The target was human Protocadherin gamma-A9 (cadherin domain).

Target sequence: AQRIYRVKVLENVPPGTWLLTATASDLDEGINGKVAYKFWKINEKQSLLFQLNENTGEISTAKSLDYEECSFYEMEIQAEDGGGLKGWTKVLISVEDVNDNRPEV

Starting minibinder sequence: SGASKEEIKEFADNFKDTAKDLMNGKKFIPIVIFPAEFTVEDLEEIKKLVDEMYEEALKKVKSEKVKKKIKKLYDAYIIAIDNGIAKAKARENS

Predicted starting complex, target first:
């Protein structure tokens, strides 16, 4: 069964805000395998909003998020070691609304 | 803002379910996701749950190979949680 993780973020966080870190576990004995992380399923729009460090697994915003445009994102992250063994996990990102009183004039 | 009890439990359940896959002999790279928004209190509660689930998992396993894999998984979760606590404390103090 695929694991699912839920992450929340306020819509007004600045670009470059750290959202989550994906960490692969090396369960085998032996020498440290280098793990590479990538978005496995991400559409072009999402790729403009989020960024992933392929070496550290850190995901951050690349642009400001807007709750009214989209309040929910689904993505899959893959990890692969030097021997070709792979893992996947799903991440659900919920954007939280910030109280905006501008329309109340 | 803090996580709900349900969100904390769901996070910890990923450890339990991953340990079950290891007991069933599945081969894969487990991935732990650590959300930035978890507070120190959230992370301490998750740590407590993971500790309990680890102890329960060890009771069910006879194989030393499988115990070793479960310990490595547990250690990875604890490292990720402790790193998150350190980052959460830094945010609170900055």
């Amino acid at each position: 069964a695929q694991r699912i993780y839920r992450v929340k973020v306020l819509e007004n966080v600045p670009p470059g805000t750290w959202l989550l870190t994906a960490t692969a576990s090396d369960l085998d004995e032996g020498i440290n395998g280098k793990v590479a992380y990538k978005f496995w399923k991400i559409n072009e729009k999402q790729s403009l909003l989020f960024q992933l460090n392929e070496n550290t697994g850190e995901i951050s915003t690349a642009k400001s998020l807007d709750y009214e445009e989209c309040s929910f994102y689904e993505m899959e992250i893959q990890a692969e070691d030097g021997g070709g063994l792979k893992g996947w996990t799903k991440v659900l990102i919920s954007v939280e609304d910030v109280n905006d009183n501008r329309p109340e004039v | 803002s803090g996580a709900s009890k349900e969100e904390i439990k769901e996070f910890a359940d990923n450890f339990k379910d991953t340990a079950k896959d290891l007991m069933n002999g599945k081969k894969f790279i487990p991935i732990v996701i650590f959300p930035a928004e978890f507070t120190v209190e959230d992370l301490e509660e998750i740590k407590k749950l993971v500790d309990e689930m680890y102890e329960e998992a060890l009771k069910k396993v006879k194989s030393e190979k499988v115990k070793k894999k479960i310990k490595k998984l547990y250690d990875a979760y604890i490292i990720a949680i402790d790193n998150g606590i350190a980052k959460a404390k830094a945010r609170e103090n900055s």

All structures and changes in binding described here were computed, not measured.

## Mutant 1: E37F

E37F, in the loop after the binder's strand, was predicted to be tolerated, and the starting design remained the parent, the best design so far. Phenylalanine lay against target V7 and K8 as glutamate had, but lost the hydrogen bond to the K8 backbone. A negative charge appeared unnecessary here.

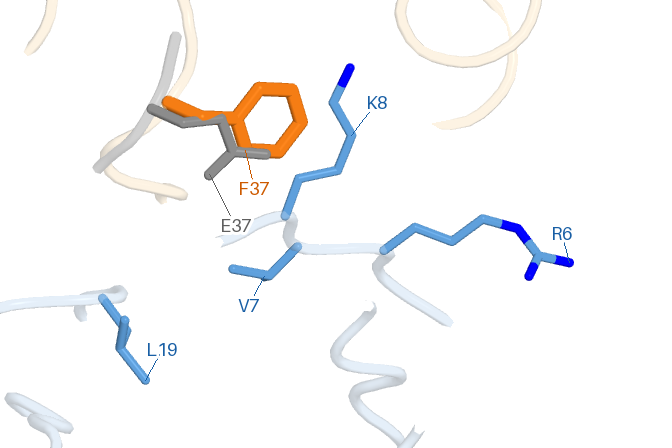
E37F beside target R6, V7, K8 and L19, with the old side chain gray, the new one orange and target residues blue. The close-ups each come from a single predicted structure, whose polar contacts are dashed; some don't hold up in repeat predictions, and the text doesn't count them.

## Mutant 2: E37Y

E37Y came out level with the parent in the prediction and was not kept. Tyrosine preserved both the packing against target V7 and K8 and the hydrogen bond to the K8 backbone. Neither aromatic ring reached a new partner, which may explain why neither helped.

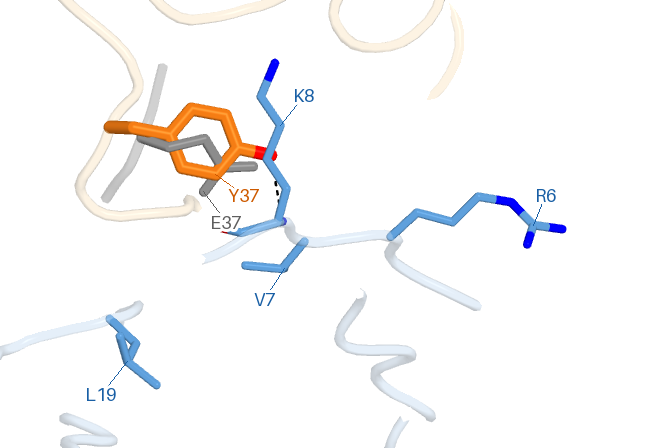
E37Y with target R6, V7, K8 and L19.

## Mutant 3: P30R

P30R, in the loop preceding the strand, was disfavored by the calculation and dropped. Proline had rested against target S25 and L27, whereas arginine retained only the main-chain hydrogen bond to S25. A compact, rigid ring probably suited this surface better than a long, charged chain.

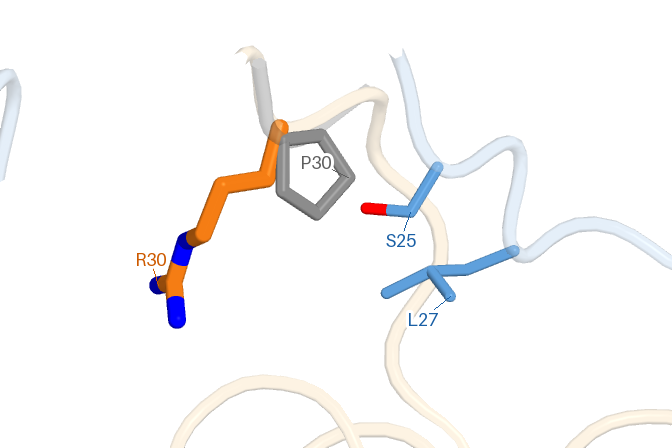
P30R next to target S25 and L27.

## Mutant 4: I31Q

I31Q, in the binder's strand, was predicted to be severely damaging and was discarded. Isoleucine had fitted against target A22, A79, G87, W88 and T89, with its backbone hydrogen-bonded to Y5. The mutant could not be placed reliably on the target, so its contacts were unknown. Burying a polar amide in place of hydrocarbon was a likely obstacle.

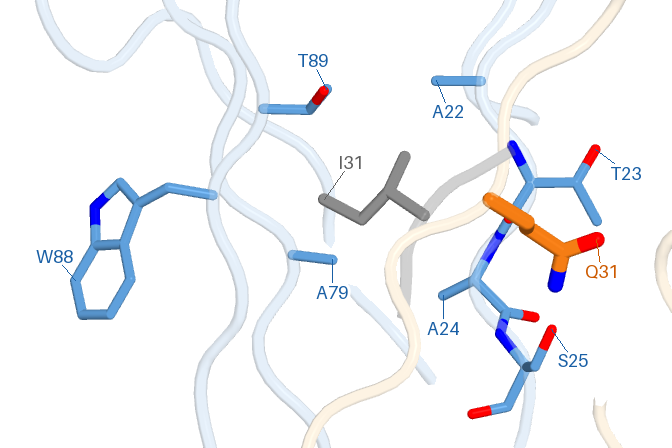
I31Q, laid onto the parent's pose, among target A22, T23, A24, S25, A79, W88 and T89.

## Mutant 5: D17Y

D17Y, in the first helix, was equivalent to the parent by the score and was not adopted. Aspartate had touched target R3 and hydrogen-bonded to it through the backbone, while tyrosine only grazed it. This particular contact seemed to contribute little.

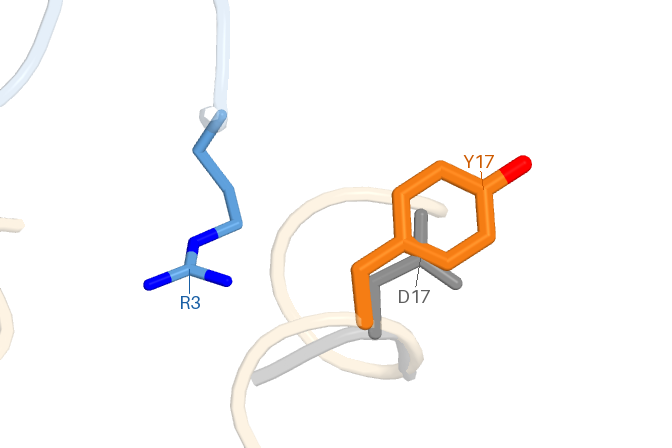
D17Y near target R3.

## Mutant 6: K72E

K72E, a charge reversal in the third helix, was expected to leave affinity about the same, and lysine stayed. Both side chains leaned on target L27, presumably through their methylene groups, which would explain the indifference to charge. The salt bridge from binder K68 to target E29 disappeared without evident cost.

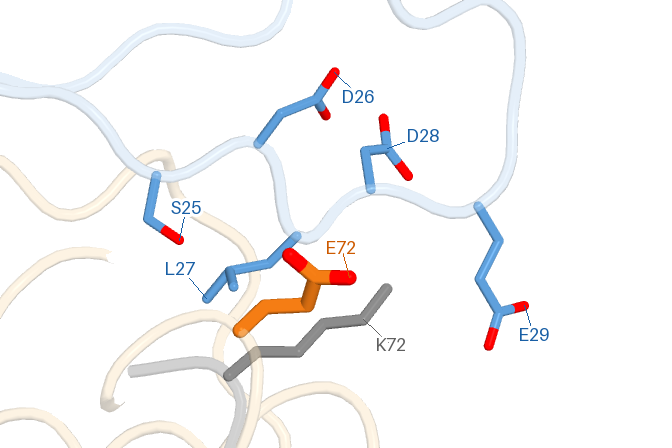
K72E alongside the target loop from S25 to E29.

## Mutant 7: A76R

The calculation neither favored nor disfavored A76R, one turn along the third helix, so the parent stood. Arginine touched target S25 just as alanine had. The site evidently had room for a larger residue, but the guanidinium group formed no salt bridge or hydrogen bond with the target.

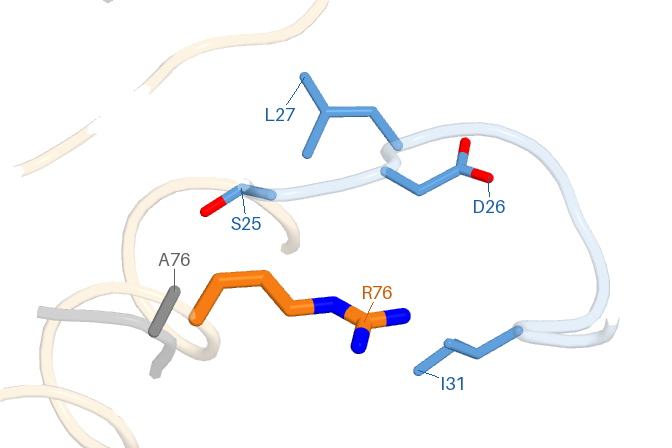
A76R with target S25, D26, L27 and I31.

## Mutant 8: A36V

A36V, just beyond the strand, came out behind in the prediction and was rejected. Alanine had nestled against target W18 and L19 and shared a main-chain hydrogen bond with L19. Valine held no persistent contact, and binder K87 lost its salt bridge to target E58. The branched side chain may have prevented the backbones from approaching closely.

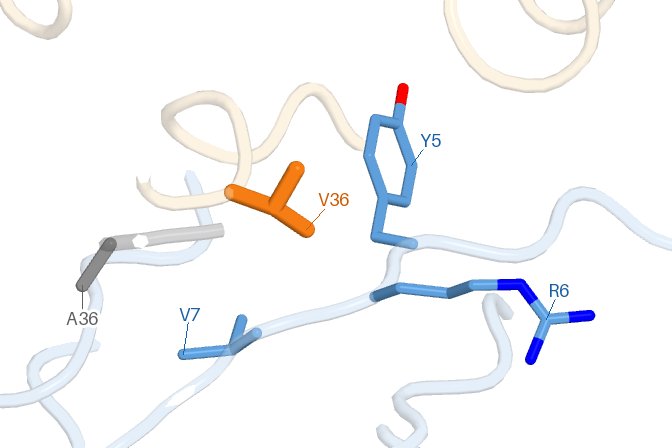
A36V, with the parent laid onto the mutant's pose, near target Y5, R6 and V7.

## Mutant 9: T18D

T18D, in the first helix, was expected to enhance affinity, and this mutant became the parent. Threonine's hydrogen bond to target R3 gave way to a salt bridge, and binder N14 gained a hydrogen bond to the same arginine. Pairing a carboxylate with that positive charge plausibly outweighed the loss of salt bridges from binder E7 and E10 to target K8 and R6.

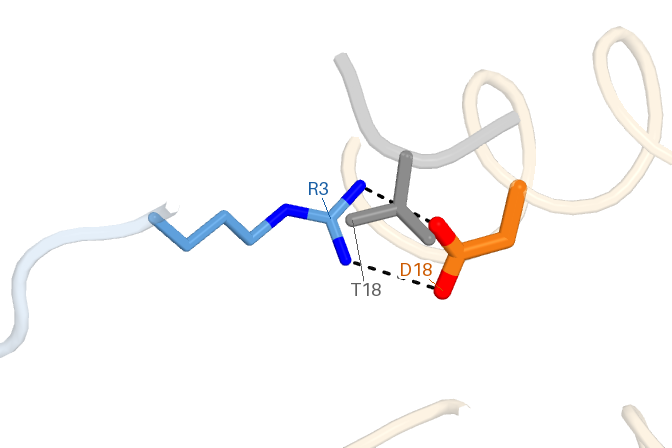
T18D beside target R3.

## Mutant 10: A36K

On the T18D parent, the loop substitution A36K was predicted to be tolerated but was not carried forward. Alanine in this parent touched only target W18, and lysine did likewise. With the main-chain bond to target L19 already absent, there was perhaps little for a larger residue to disturb.

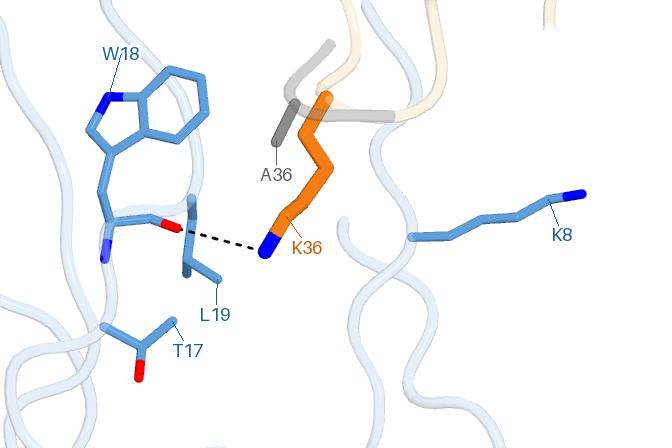
A36K with target K8, T17, W18 and L19.

## Mutant 11: K72R

K72R, in the third helix, roughly matched the parent by the score and was set aside. Arginine maintained the contact with target L27 and added hydrogen bonds to the backbone of L27 and D28. These brought no computed benefit, possibly because exposed polar groups bond about equally well with water.

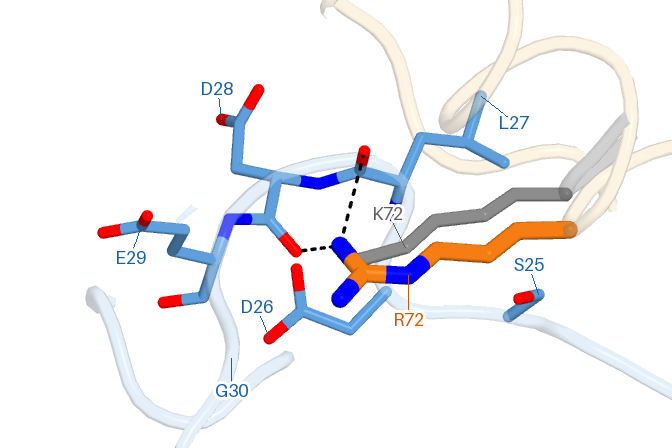
K72R alongside the target loop from S25 to G30.

## Mutant 12: N14K

N14K, in the first helix, was expected to reduce affinity, so asparagine was retained. It had hydrogen-bonded to target R3 through both side chain and backbone. Lysine lay against target R3 and Y5 but made neither bond, and its positive charge was probably unwelcome beside the arginine.

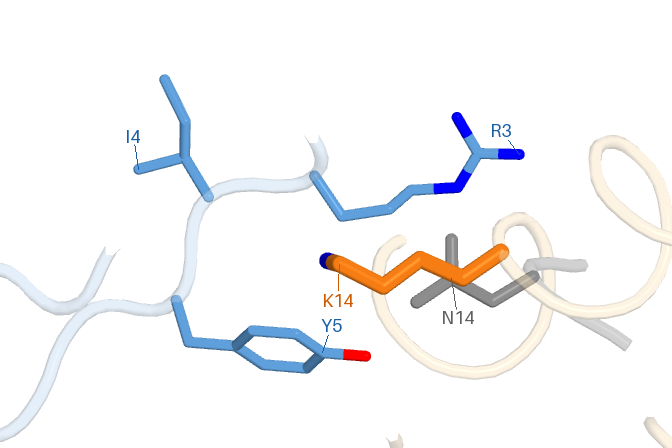
N14K near target R3, I4 and Y5.

## Mutant 13: A76T

A76T, in the third helix, was superior by the score and joined T18D in the parent. Where alanine had only brushed target T23 and S25, threonine settled against T23, A24 and S25 and hydrogen-bonded to S25, although binder P30 lost its hold on that serine. A short side chain bearing a hydroxyl apparently supplied a fit that arginine had not.

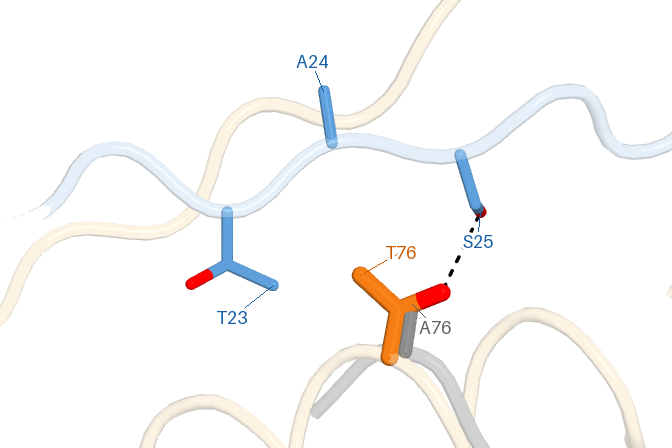
A76T facing target T23, A24 and S25.

## Mutant 14: F34V

The strand substitution F34V was predicted to be advantageous and was carried forward with T18D and A76T. Phenylalanine had made no lasting target contact in the parent, whereas valine formed a main-chain hydrogen bond with target T21. Its neighbors I33 and P35 gained contacts with target T89 and V7, respectively. Valine's preference for extended backbones may have steadied the pairing of the strands.

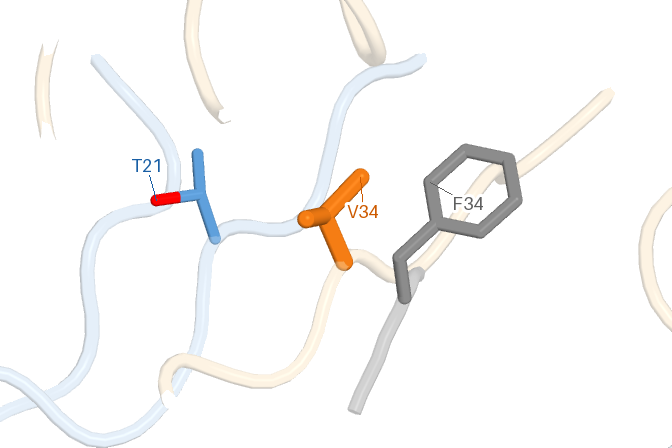
F34V opposite target T21.

## Mutant 15: A36K on a later parent

A36K, now added to T18D, A76T and F34V, was inferior by the score and was dropped. Lysine still touched target W18 and L19, but the main-chain bond to L19, present in this parent, was lost, as was that between binder V34 and target T21. As with A36V, bulk seemed costly when there was a bond to L19 to break.

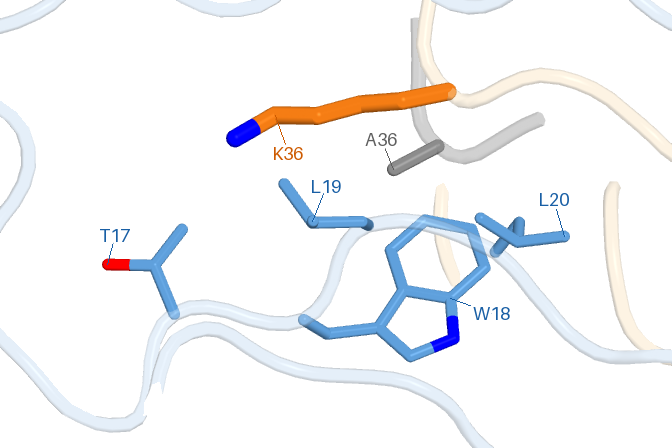
A36K beside target T17, W18, L19 and L20.

## Mutant 16: K60L

K60L, in the second helix, made no appreciable difference to predicted binding and was not retained. Neither lysine nor leucine had any sustained contact with the target, consistent with a position outside the interface.

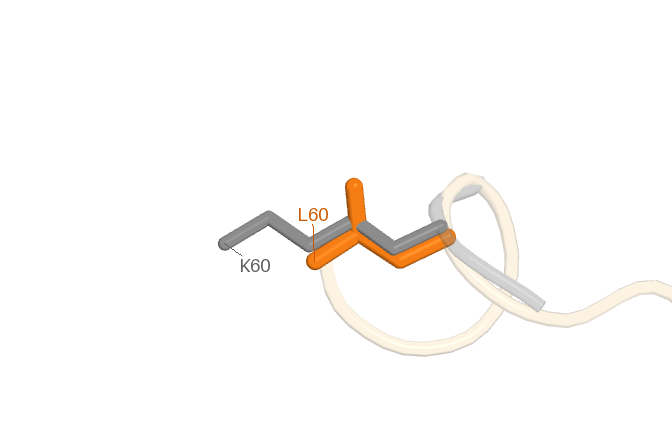
K60L, with no target residue close enough to be drawn.

## Mutant 17: V34I

V34I, in the strand, came out even in the prediction, and valine stayed. Isoleucine, also β-branched, preserved the main-chain bond to target T21, suggesting that backbone shape mattered more than an extra carbon. Binder N14 lost its hydrogen bond to target Y5 without apparent penalty.

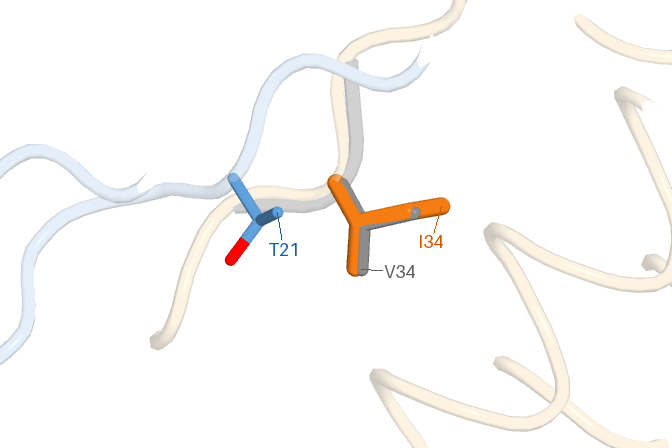
V34I opposite target T21.

## Mutant 18: I33E

I33E, in the middle of the strand, was strongly disfavored by the calculation and discarded. Glutamate occupied the same site among target Y5, L20, A22 and T89, and even added a hydrogen bond to T89. That bond probably could not repay the cost of stripping water from a carboxylate in largely nonpolar surroundings.

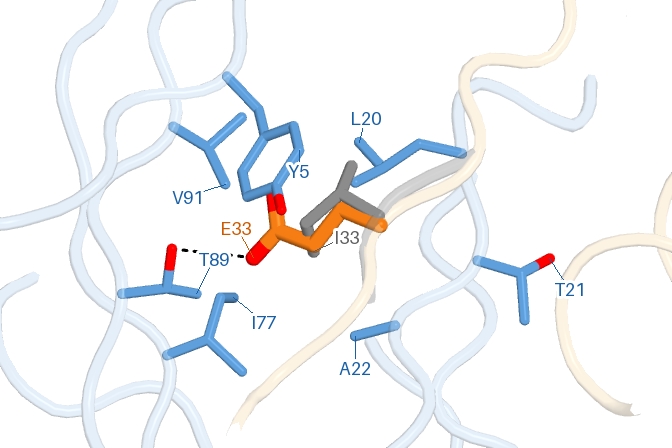
I33E among target Y5, L20, T21, A22, I77, T89 and V91.

## The final design and the target's preferences

The best design overall was mutant 14, which carried T18D, F34V and A76T. It came out far ahead of the start in the prediction, and its interface was modelled with confidence.

Final sequence: SGASKEEIKEFADNFKDDAKDLMNGKKFIPIVIVPAEFTVEDLEEIKKLVDEMYEEALKKVKSEKVKKKIKKLYDTYIIAIDNGIAKAKARENS

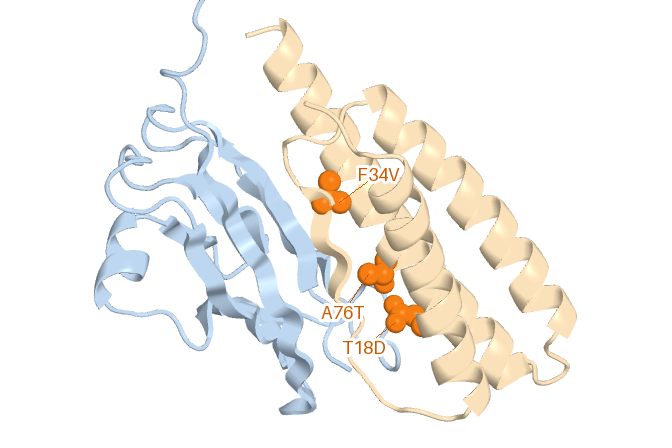
The whole final complex, with the target pale blue, the binder pale orange and the side chains changed from the start as orange spheres.

The predictions favored a binder strand paired with the target's backbone, through V32 to target T23 and V34 to T21, and extended by A36 to L19. Binder positions 31 and 33 called for hydrophobic side chains, position 34 for β-branched valine or isoleucine, and position 36 for a small residue. Proline at 30 supplied packing against target L27. On the helices, the calculation favored D18 and N14 as acidic and hydrogen-bonding partners for target R3, and threonine at 76 for target S25.

Binder positions 17, 37, 60 and 72 accepted the substitutions tried without gain. The predictions argued against arginine at 30, lysine at 14 and bulk at 36 where the backbone bonded to target L19. Above all, they disfavored a polar or charged side chain in place of the binder's isoleucines 31 and 33.